Mutating a minibinder against a putative glycosyl transferase from Lysobacter dokdonensis

The site on this target posed a problem of mixed chemistry. Its helices and loops presented hydrocarbon and aromatic side chains among hydroxyls, charges and backbone groups, so a 65-residue minibinder had to cover nonpolar surface without leaving polar groups stranded. All structures and binding outcomes described here were computed, and none was measured in a laboratory.

Target sequence: MVPCRGRVAPTDFIYVGRLVASKKVDILLHAFRLFVAVHPESQLHIVGTGDQYAMLQGVVRDHSIPGVTFHGHIAELNDLRAIYDTCVASVSPGYVGLSVTQSFSLGVPMIISRNEPHSPEIECVVDGVNASFFETDAPASLCGEMESWYGRAGQHDDRAAAIAADCKNRYSVERMVAGFVEAVNA

Starting binder sequence: MTIEEFIEEFEDKVDDDPELLERIKSLMRRLDRKLGLGHAIHFGITAKVNPNQDEIISIAEEVLS

Predicted complex (target, then binder):
């Protein structure tokens, strides 16, 4: 008998951020409903708070979606990192914010909504390498991207190391200093 | 996007040092005014993902002096 938590390879998905309308966490919940029906061992971790907290819990209850945990705010770095370590990918269902660089710094690829307002952090995204895009507002499309990353979980350790290394190179002290020097001389 | 919109999202850190956080936010605002939004955001991300925050802060303060 295999315990749900006994898997070596990652099986889960995570959202970290505010629980507000522009982040569209309800789209993620509906996508996970489709995904978990086929992969019942998978868990979805929702980390954060916001004005949609009660509404989102209602969606989970009303549709009987198994495997969803609302963590609230996580104060301890080790607790958050431990959750990311179980995850195949993190998800930005709506507006892309700081979670993309946090996810990459921990070596976790990201599934991103295609047609959202452009933010500077999107420039670190490499489609097909550290991220993939789903059709905006389409739970079935998001579920398809979850399936794709889930199927590649066997390459997780090498992918995680490459993603984390690229993030470290982009946001190194050396890069910051070079940028400051260029700006001052302009 | 404005520097204030970015700062609002910056609060996702798990680290619980409020004085350090406020220093970083203050530096982001000052860097935005002096060098522009892109450099301020890059500083904020660098500070979030690196363990050597004191060095990063010192460099920003020197640029602003």
């Amino acid at each position: 008998m295999v315990p749900c938590r006994g898997r070596v390879a990652p099986t889960d998905f995570i959202y970290v951020g505010r629980l507000v309308a522009s982040k569209k966490v309800d789209i993620l919940l509906h996508a996970f409903r489709l995904f978990v029906a086929v992969h019942p061992e998978s868990q979805l971790h929702i980390v954060g708070t916001g004005d949609q907290y009660a509404m989102l819990q209602g969606v989970v209850r009303d549709h009987s979606i198994p495997g969803v945990t609302f963590h609230g705010h996580i104060a301890e770095l080790n607790d958050l990192r431990a959750i990311y370590d179980t995850c195949v990918a993190s998800v930005s269902p709506g507006y892309v914010g700081l979670s993309v660089t946090q996810s990459f710094s921990l070596g976790v690829p990201m599934i991103i909504s295609r047609n959202e307002p452009h933010s500077p952090e999107i420039e670190c995204v490499v489609d097909g390498v550290n991220a993939s895009f789903f059709e905006t507002d389409a739970p079935a499309s998001l579920c398809g991207e979850m399936e794709s990353w889930y199927g590649r979980a066997g390459q997780h350790d090498d992918r995680a190391a490459a993603i984390a290394a690229d993030c470290k190179n982009r946001y190194s002290v050396e890069r910051m200093v070079a940028g400051f020097v260029e700006a001052v001389n302009a | 996007m404005t520097i204030e919109e970015f700062i609002e999202e910056f609060e996702d850190k798990v680290d619980d040092d409020p004085e350090l956080l406020e220093r970083i936010k203050s530096l982001m605002r000052r860097l935005d005014r002096k060098l522009g939004l892109g450099h301020a955001i890059h500083f904020g991300i660098t500070a979030k993902v690196n363990p050597n925050q004191d060095e990063i802060i010192s460099i920003a303060e020197e640029v602003l002096s």

Every mutation was made in the binder, on the best design so far, which at first was the starting sequence.

1. Against the target, the E8L variant was predicted to perform on par with the starting design. Glu8, in the binder's first helix, had formed a salt bridge with the target's Arg18, which leucine only grazed. The ion pair appeared dispensable, perhaps because water competed for both charges. The mutation was not kept.

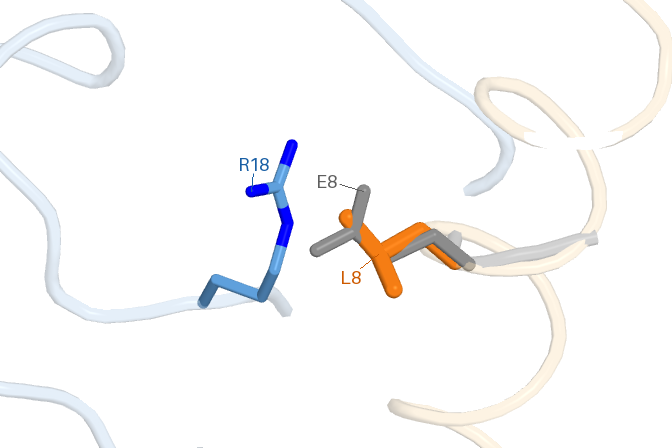
E8L beside the target's Arg18, with the old side chain in gray, the new one in orange and target residues in blue. These views use one predicted model apiece and draw its polar contacts as dashes; only those that persist from model to model count as bonds in the text.

2. In the F6N, F10V and T46F variant, predicted recognition was far poorer than in the starting design. The binder's Phe6 and Phe10, in helix 1, had rested on the target's Leu98, Phe6 also meeting Glu121, while Thr46 in helix 3 lay against the target's Met176. No reliable bound arrangement emerged. Lost aromatic cover or crowding at position 46 could have been responsible, and all three mutations were dropped.

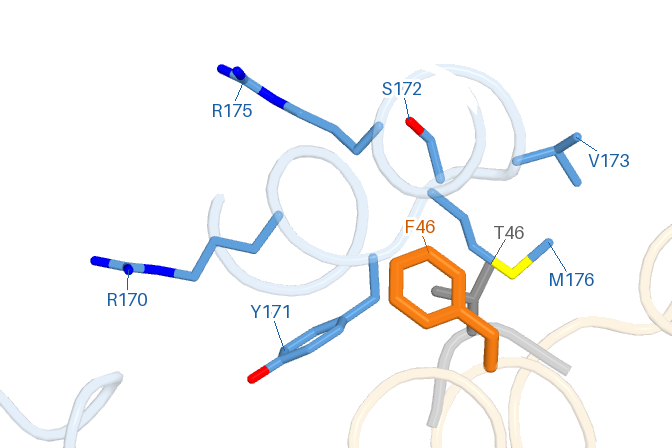
T46F with the target's Tyr171, Val173, Met176 and their neighbors.

3. With E8M, the starting design was expected to be matched as a binder. Methionine lay against the target's Arg18 in place of the salt bridge, and the binder's Phe43 gained contact with the target's Phe180. Position 8 again seemed tolerant, and glutamate stayed.

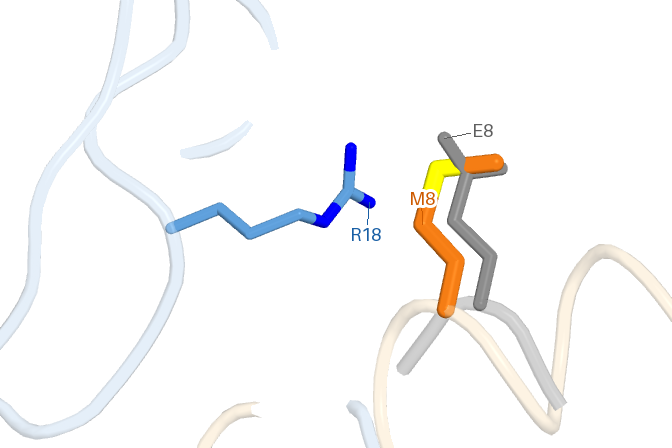
E8M next to the target's Arg18.

4. The E9L, V14A and I45M variant was predicted to perform far worse than the starting design. Binder Glu9 had paired with the target's Arg18 and Lys23, loop residue Val14 had touched its Leu80, and Ile45 in helix 3 had fitted against its Thr101, Glu121 and Tyr171. The variant could not be placed on the target with confidence, so lost charge pairing could not be distinguished from disturbed packing. It was discarded.

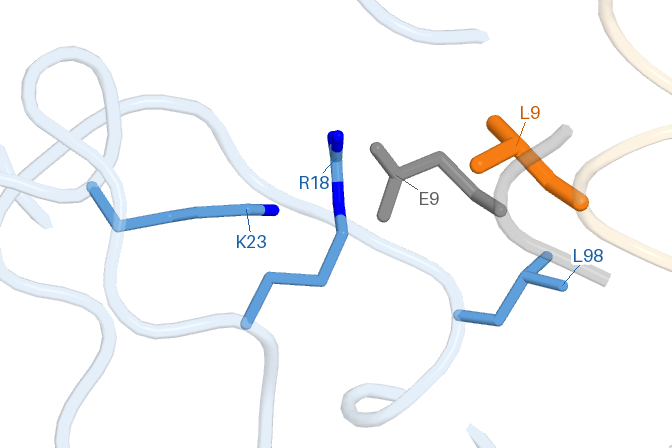
E9L with the target's Arg18, Lys23 and Leu98.

5. In the K48M variant, computed recognition improved over the starting design. Lys48, in binder helix 3, had only brushed the target's Leu98 and Gln102. Methionine settled against Leu98, and binder Glu9 gained a hydrogen bond to the target's Tyr95. An uncharged chain of similar length plausibly made a better neighbor for leucine. This became the best design so far.

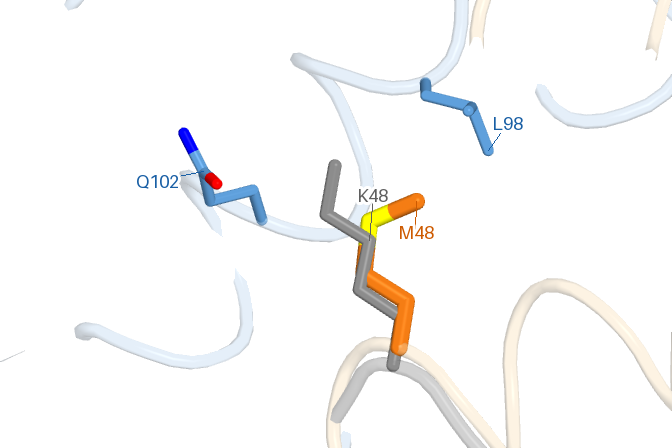
K48M near the target's Leu98 and Gln102.

6. With H39N, H42Q and V49L, the best design so far was predicted to be outperformed. All three lay in binder helix 3. His39 had touched the target's Gly179 and Ala183, whereas asparagine met Gly179 and Phe180 and hydrogen-bonded to the Phe180 backbone. Gln42 preserved histidine's bond to the backbone of the target's Arg170 and its packing on Tyr171 and Met176. Leu49 extended valine's contact with the target's Ser105 to Thr101 and Tyr171. Either the added bond or the fuller packing might have helped, and the three were carried forward together.

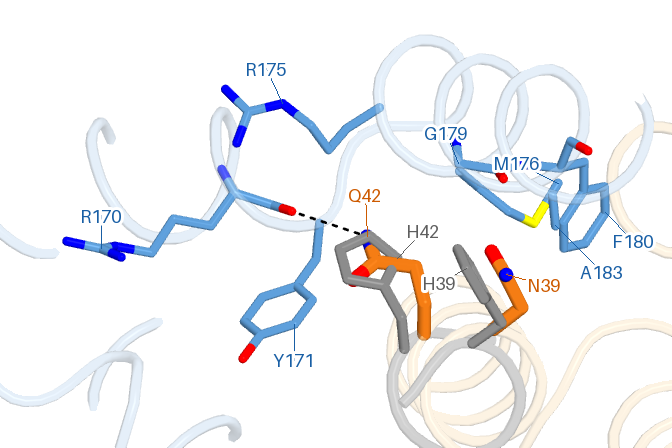
H42Q and H39N with the target's Arg170, Tyr171, Met176, Gly179, Phe180 and Ala183.

7. Against the target, the N39H and M48K variant was predicted to perform worse than the best design so far. Restored His39 touched the target's Gly179, Phe180 and Ala183 but lacked asparagine's backbone hydrogen bond. Neither residue at position 48 held a steady target contact here, although methionine had helped in variant 5. Either reversal might have carried the cost, and neither was kept.

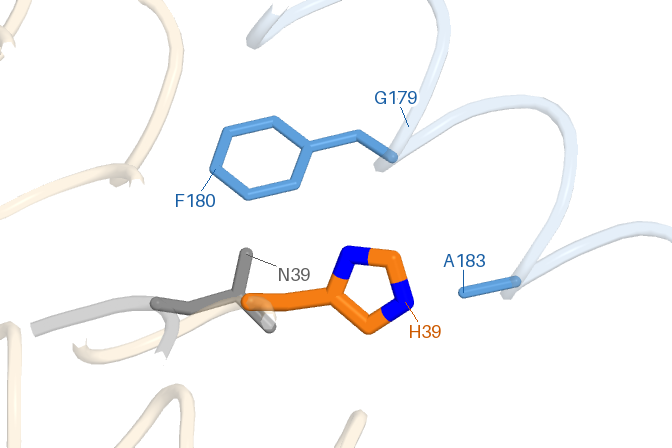
N39H beside the target's Gly179, Phe180 and Ala183.

8. In the M28I variant, predicted recognition was about equal to that of the best design so far. Neither side chain at this helix 2 position engaged the target consistently. Binder Phe43 picked up the target's Phe180, without evident benefit, and Met28 stayed.

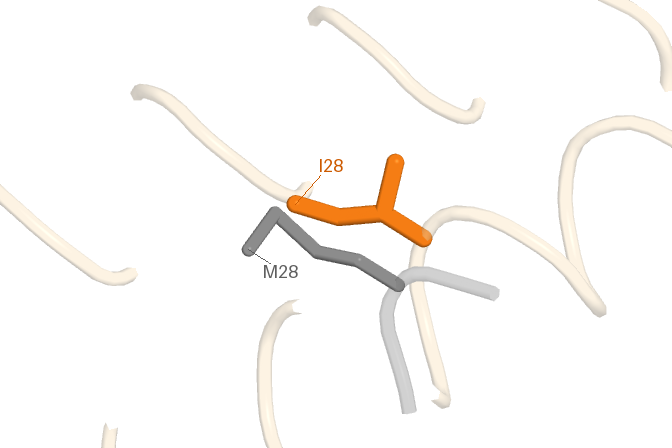
M28I, with no target residue near enough to be drawn.

9. With K13M and A47V, the best design so far was expected to be surpassed. Lys13, in binder helix 1, had lain against the target's Leu98 and Ser99, and methionine added Gln102, plausibly covering this patch without burying a charge. Position 47, in helix 3, had no lasting target contact before or after, although an indirect contribution remained possible. Binder Glu9 gained a hydrogen bond to the target's Leu98 backbone, while Asn39 lost its bond to Phe180. Both mutations were carried forward.

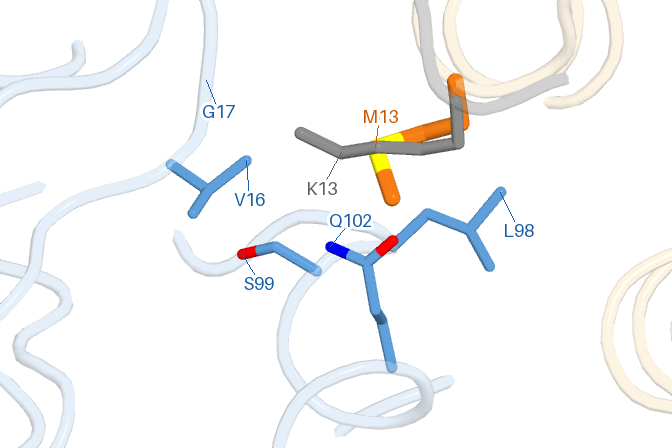
K13M with the target's Leu98, Ser99, Gln102 and nearby residues.

10. The M13G, L49V and I59L variant was predicted to perform worse than the best design so far. Gly13 gave up the target's Leu98, Ser99 and Gln102, and scarcely reached His73. Val49 lost the target's Tyr171, and Leu59 in helix 4 kept its Met176 but lost Val177 and Phe180. Binder Glu9 traded the Leu98 backbone bond for a salt bridge with the target's Arg18. Packing thinned at every mutated position, so none could be singled out, and the set was dropped.

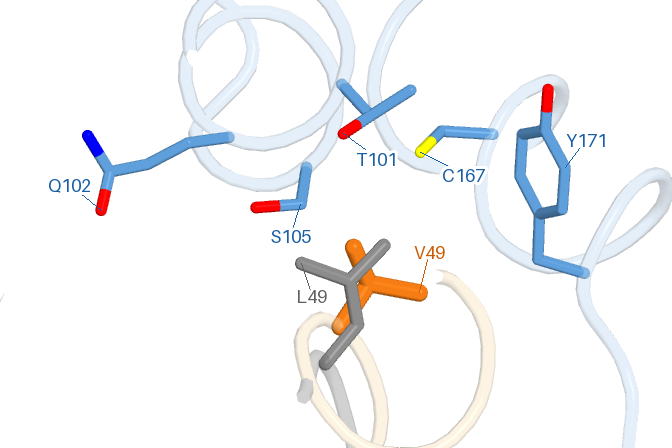
L49V among the target's Thr101, Gln102, Ser105, Cys167 and Tyr171.

11. In the L49M variant, modelled recognition was poorer than in the best design so far. Methionine kept the target's Ser105 and Tyr171 and reached Cys167, but let go of Thr101. Nonpolar character alone seemed insufficient, and branched leucine probably fitted the space better than a flexible, straight chain. Leu49 stayed.

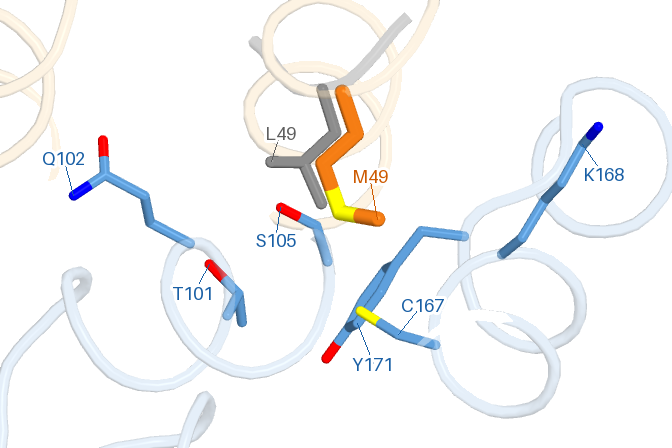
L49M with the target's Thr101, Ser105, Cys167, Tyr171 and their neighbors.

12. With M28I and I41R, the best design so far was predicted to be matched. Position 28 again made no steady target contact. Arg41, in helix 3, kept isoleucine's contact with the target's Pro120 and added a salt bridge to Glu121, while binder Glu9 no longer sat near that like charge. These seemingly favorable changes did not account for the level result. Neither mutation was kept.

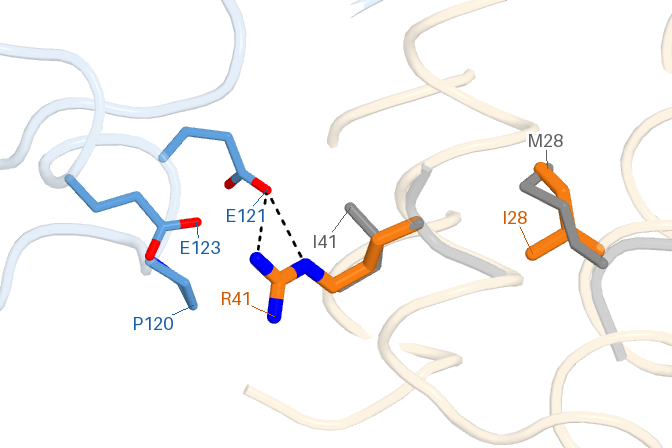
I41R and M28I, shown with the target's Pro120, Glu121 and Glu123.

13. Against the target, the N52Q variant was predicted to perform on par with the best design so far. Both amides, in the loop after binder helix 3, lacked a persistent target contact, so the extra length presumably had little to act on. Asn52 remained.

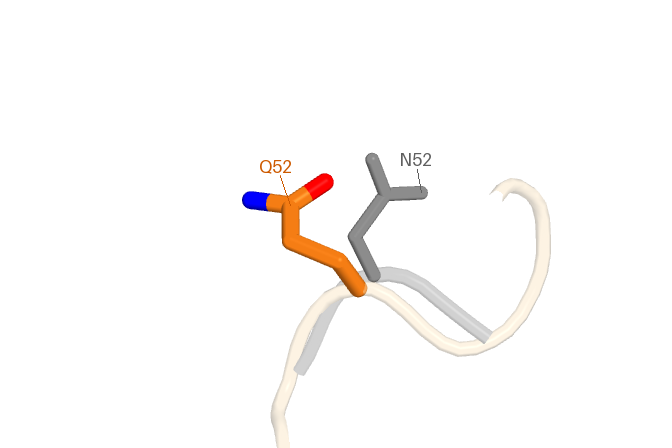
N52Q, with no target residue close enough to appear.

14. In the F43Y variant, computed recognition was level with that of the best design so far. Tyrosine kept this helix 3 position against the target's Met176 and added Phe180. As in variants 3 and 8, that extra contact came with no clear gain, and Phe43 was retained.

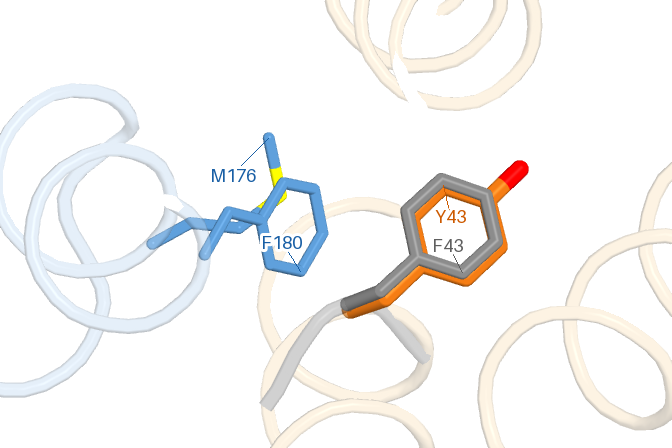
F43Y against the target's Met176 and Phe180.

15. With M13F and I41A, the best design so far was expected to be equalled. Phe13 covered the target's Leu98, Ser99 and Gln102 as methionine had. Ala41 still touched the target's Pro120, now joined by binder Leu37. Unless the effects cancelled, position 13 accepted a ring and position 41 needed little bulk. The pair was not adopted.

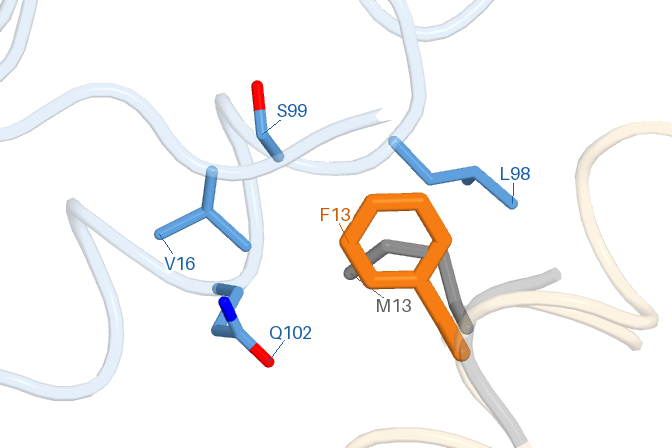
M13F with the target's Val16, Leu98, Ser99 and Gln102.

16. The L49S variant was predicted to perform far worse than the best design so far. Serine lost the target's Tyr171 and hardly reached Thr101 and Ser105. Binder Glu9 and Ile45 also lost their hold on the target's Leu98, as did Met13 on Gln102. A small polar side chain probably left a gap that loosened the surrounding interface, and it was discarded.

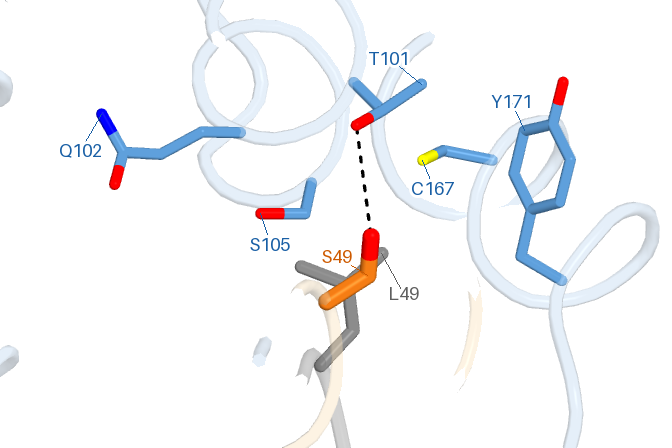
L49S facing the target's Thr101, Gln102, Ser105, Cys167 and Tyr171.

17. In the E9Y variant, predicted recognition was poorer than in the best design so far. Glu9 had touched the target's Gly97 and hydrogen-bonded to the Leu98 backbone, despite lying near Glu121. Tyrosine instead bonded to the target's Tyr95 and packed against it and Ser119. Binder Asn39 gained bonds to the target's Gly179 and Phe180 backbone, while Gln42 slipped off Tyr171. The new contacts apparently did not replace what a carboxylate offered, so Glu9 stayed.

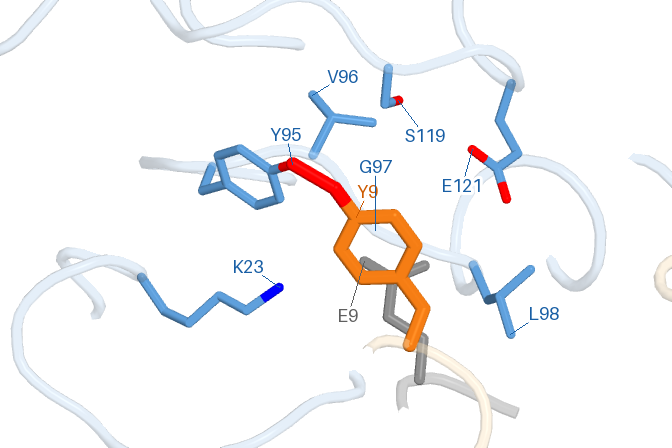
E9Y with the target's Tyr95, Gly97, Leu98, Ser119, Glu121 and nearby residues.

The best design overall was variant 9, carrying K13M, H39N, H42Q, A47V, K48M and V49L. It was predicted to bind far better than the starting design, with a confidently modelled interface.

Final binder sequence: MTIEEFIEEFEDMVDDDPELLERIKSLMRRLDRKLGLGNAIQFGITVMLNPNQDEIISIAEEVLS

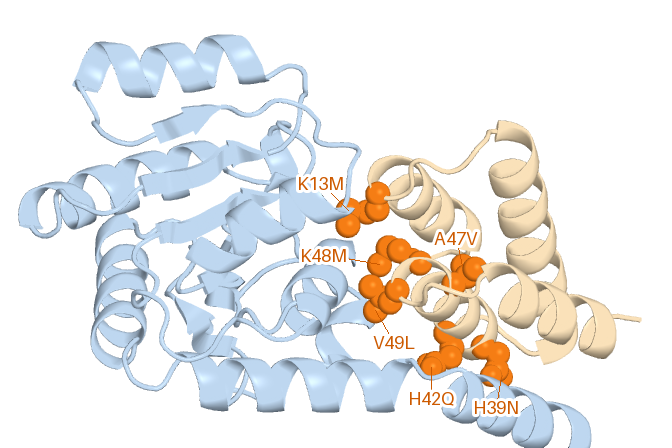
The final complex, with the target in pale blue, the binder in pale orange and side chains that differ from the start as orange spheres.

The predictions favored well-fitted nonpolar cover across this site. Binder position 49 was the clearest case, with leucine against the target's Thr101, Ser105 and Tyr171 preferred to methionine and, by far, to serine. Around the target's Leu98, they favored methionine over lysine at 48 and a sizeable uncharged residue at 13, alongside Phe6, Phe10 and Ile45. Binder Leu31, Leu35, Thr46, Ile56, Ile59 and Val63 covered the target's surface from Val173 to Ala183, although none was tested alone.

Among polar groups, the predictions favored keeping binder Glu9, which bonded to the target's Leu98 backbone. The amides of binder Gln42 and Asn50 accompanied bonds to the target's Arg170 and Tyr171 backbone, and Asn39 lay against its Phe180, but their separate contributions were unresolved. Variants altering salt bridges at binder positions 8 and 41, or residues away from the target at 28 and 52, made little predicted difference. The changes to avoid were a small polar or straight-chain residue at 49, tyrosine at 9, and replacing several packed side chains at once.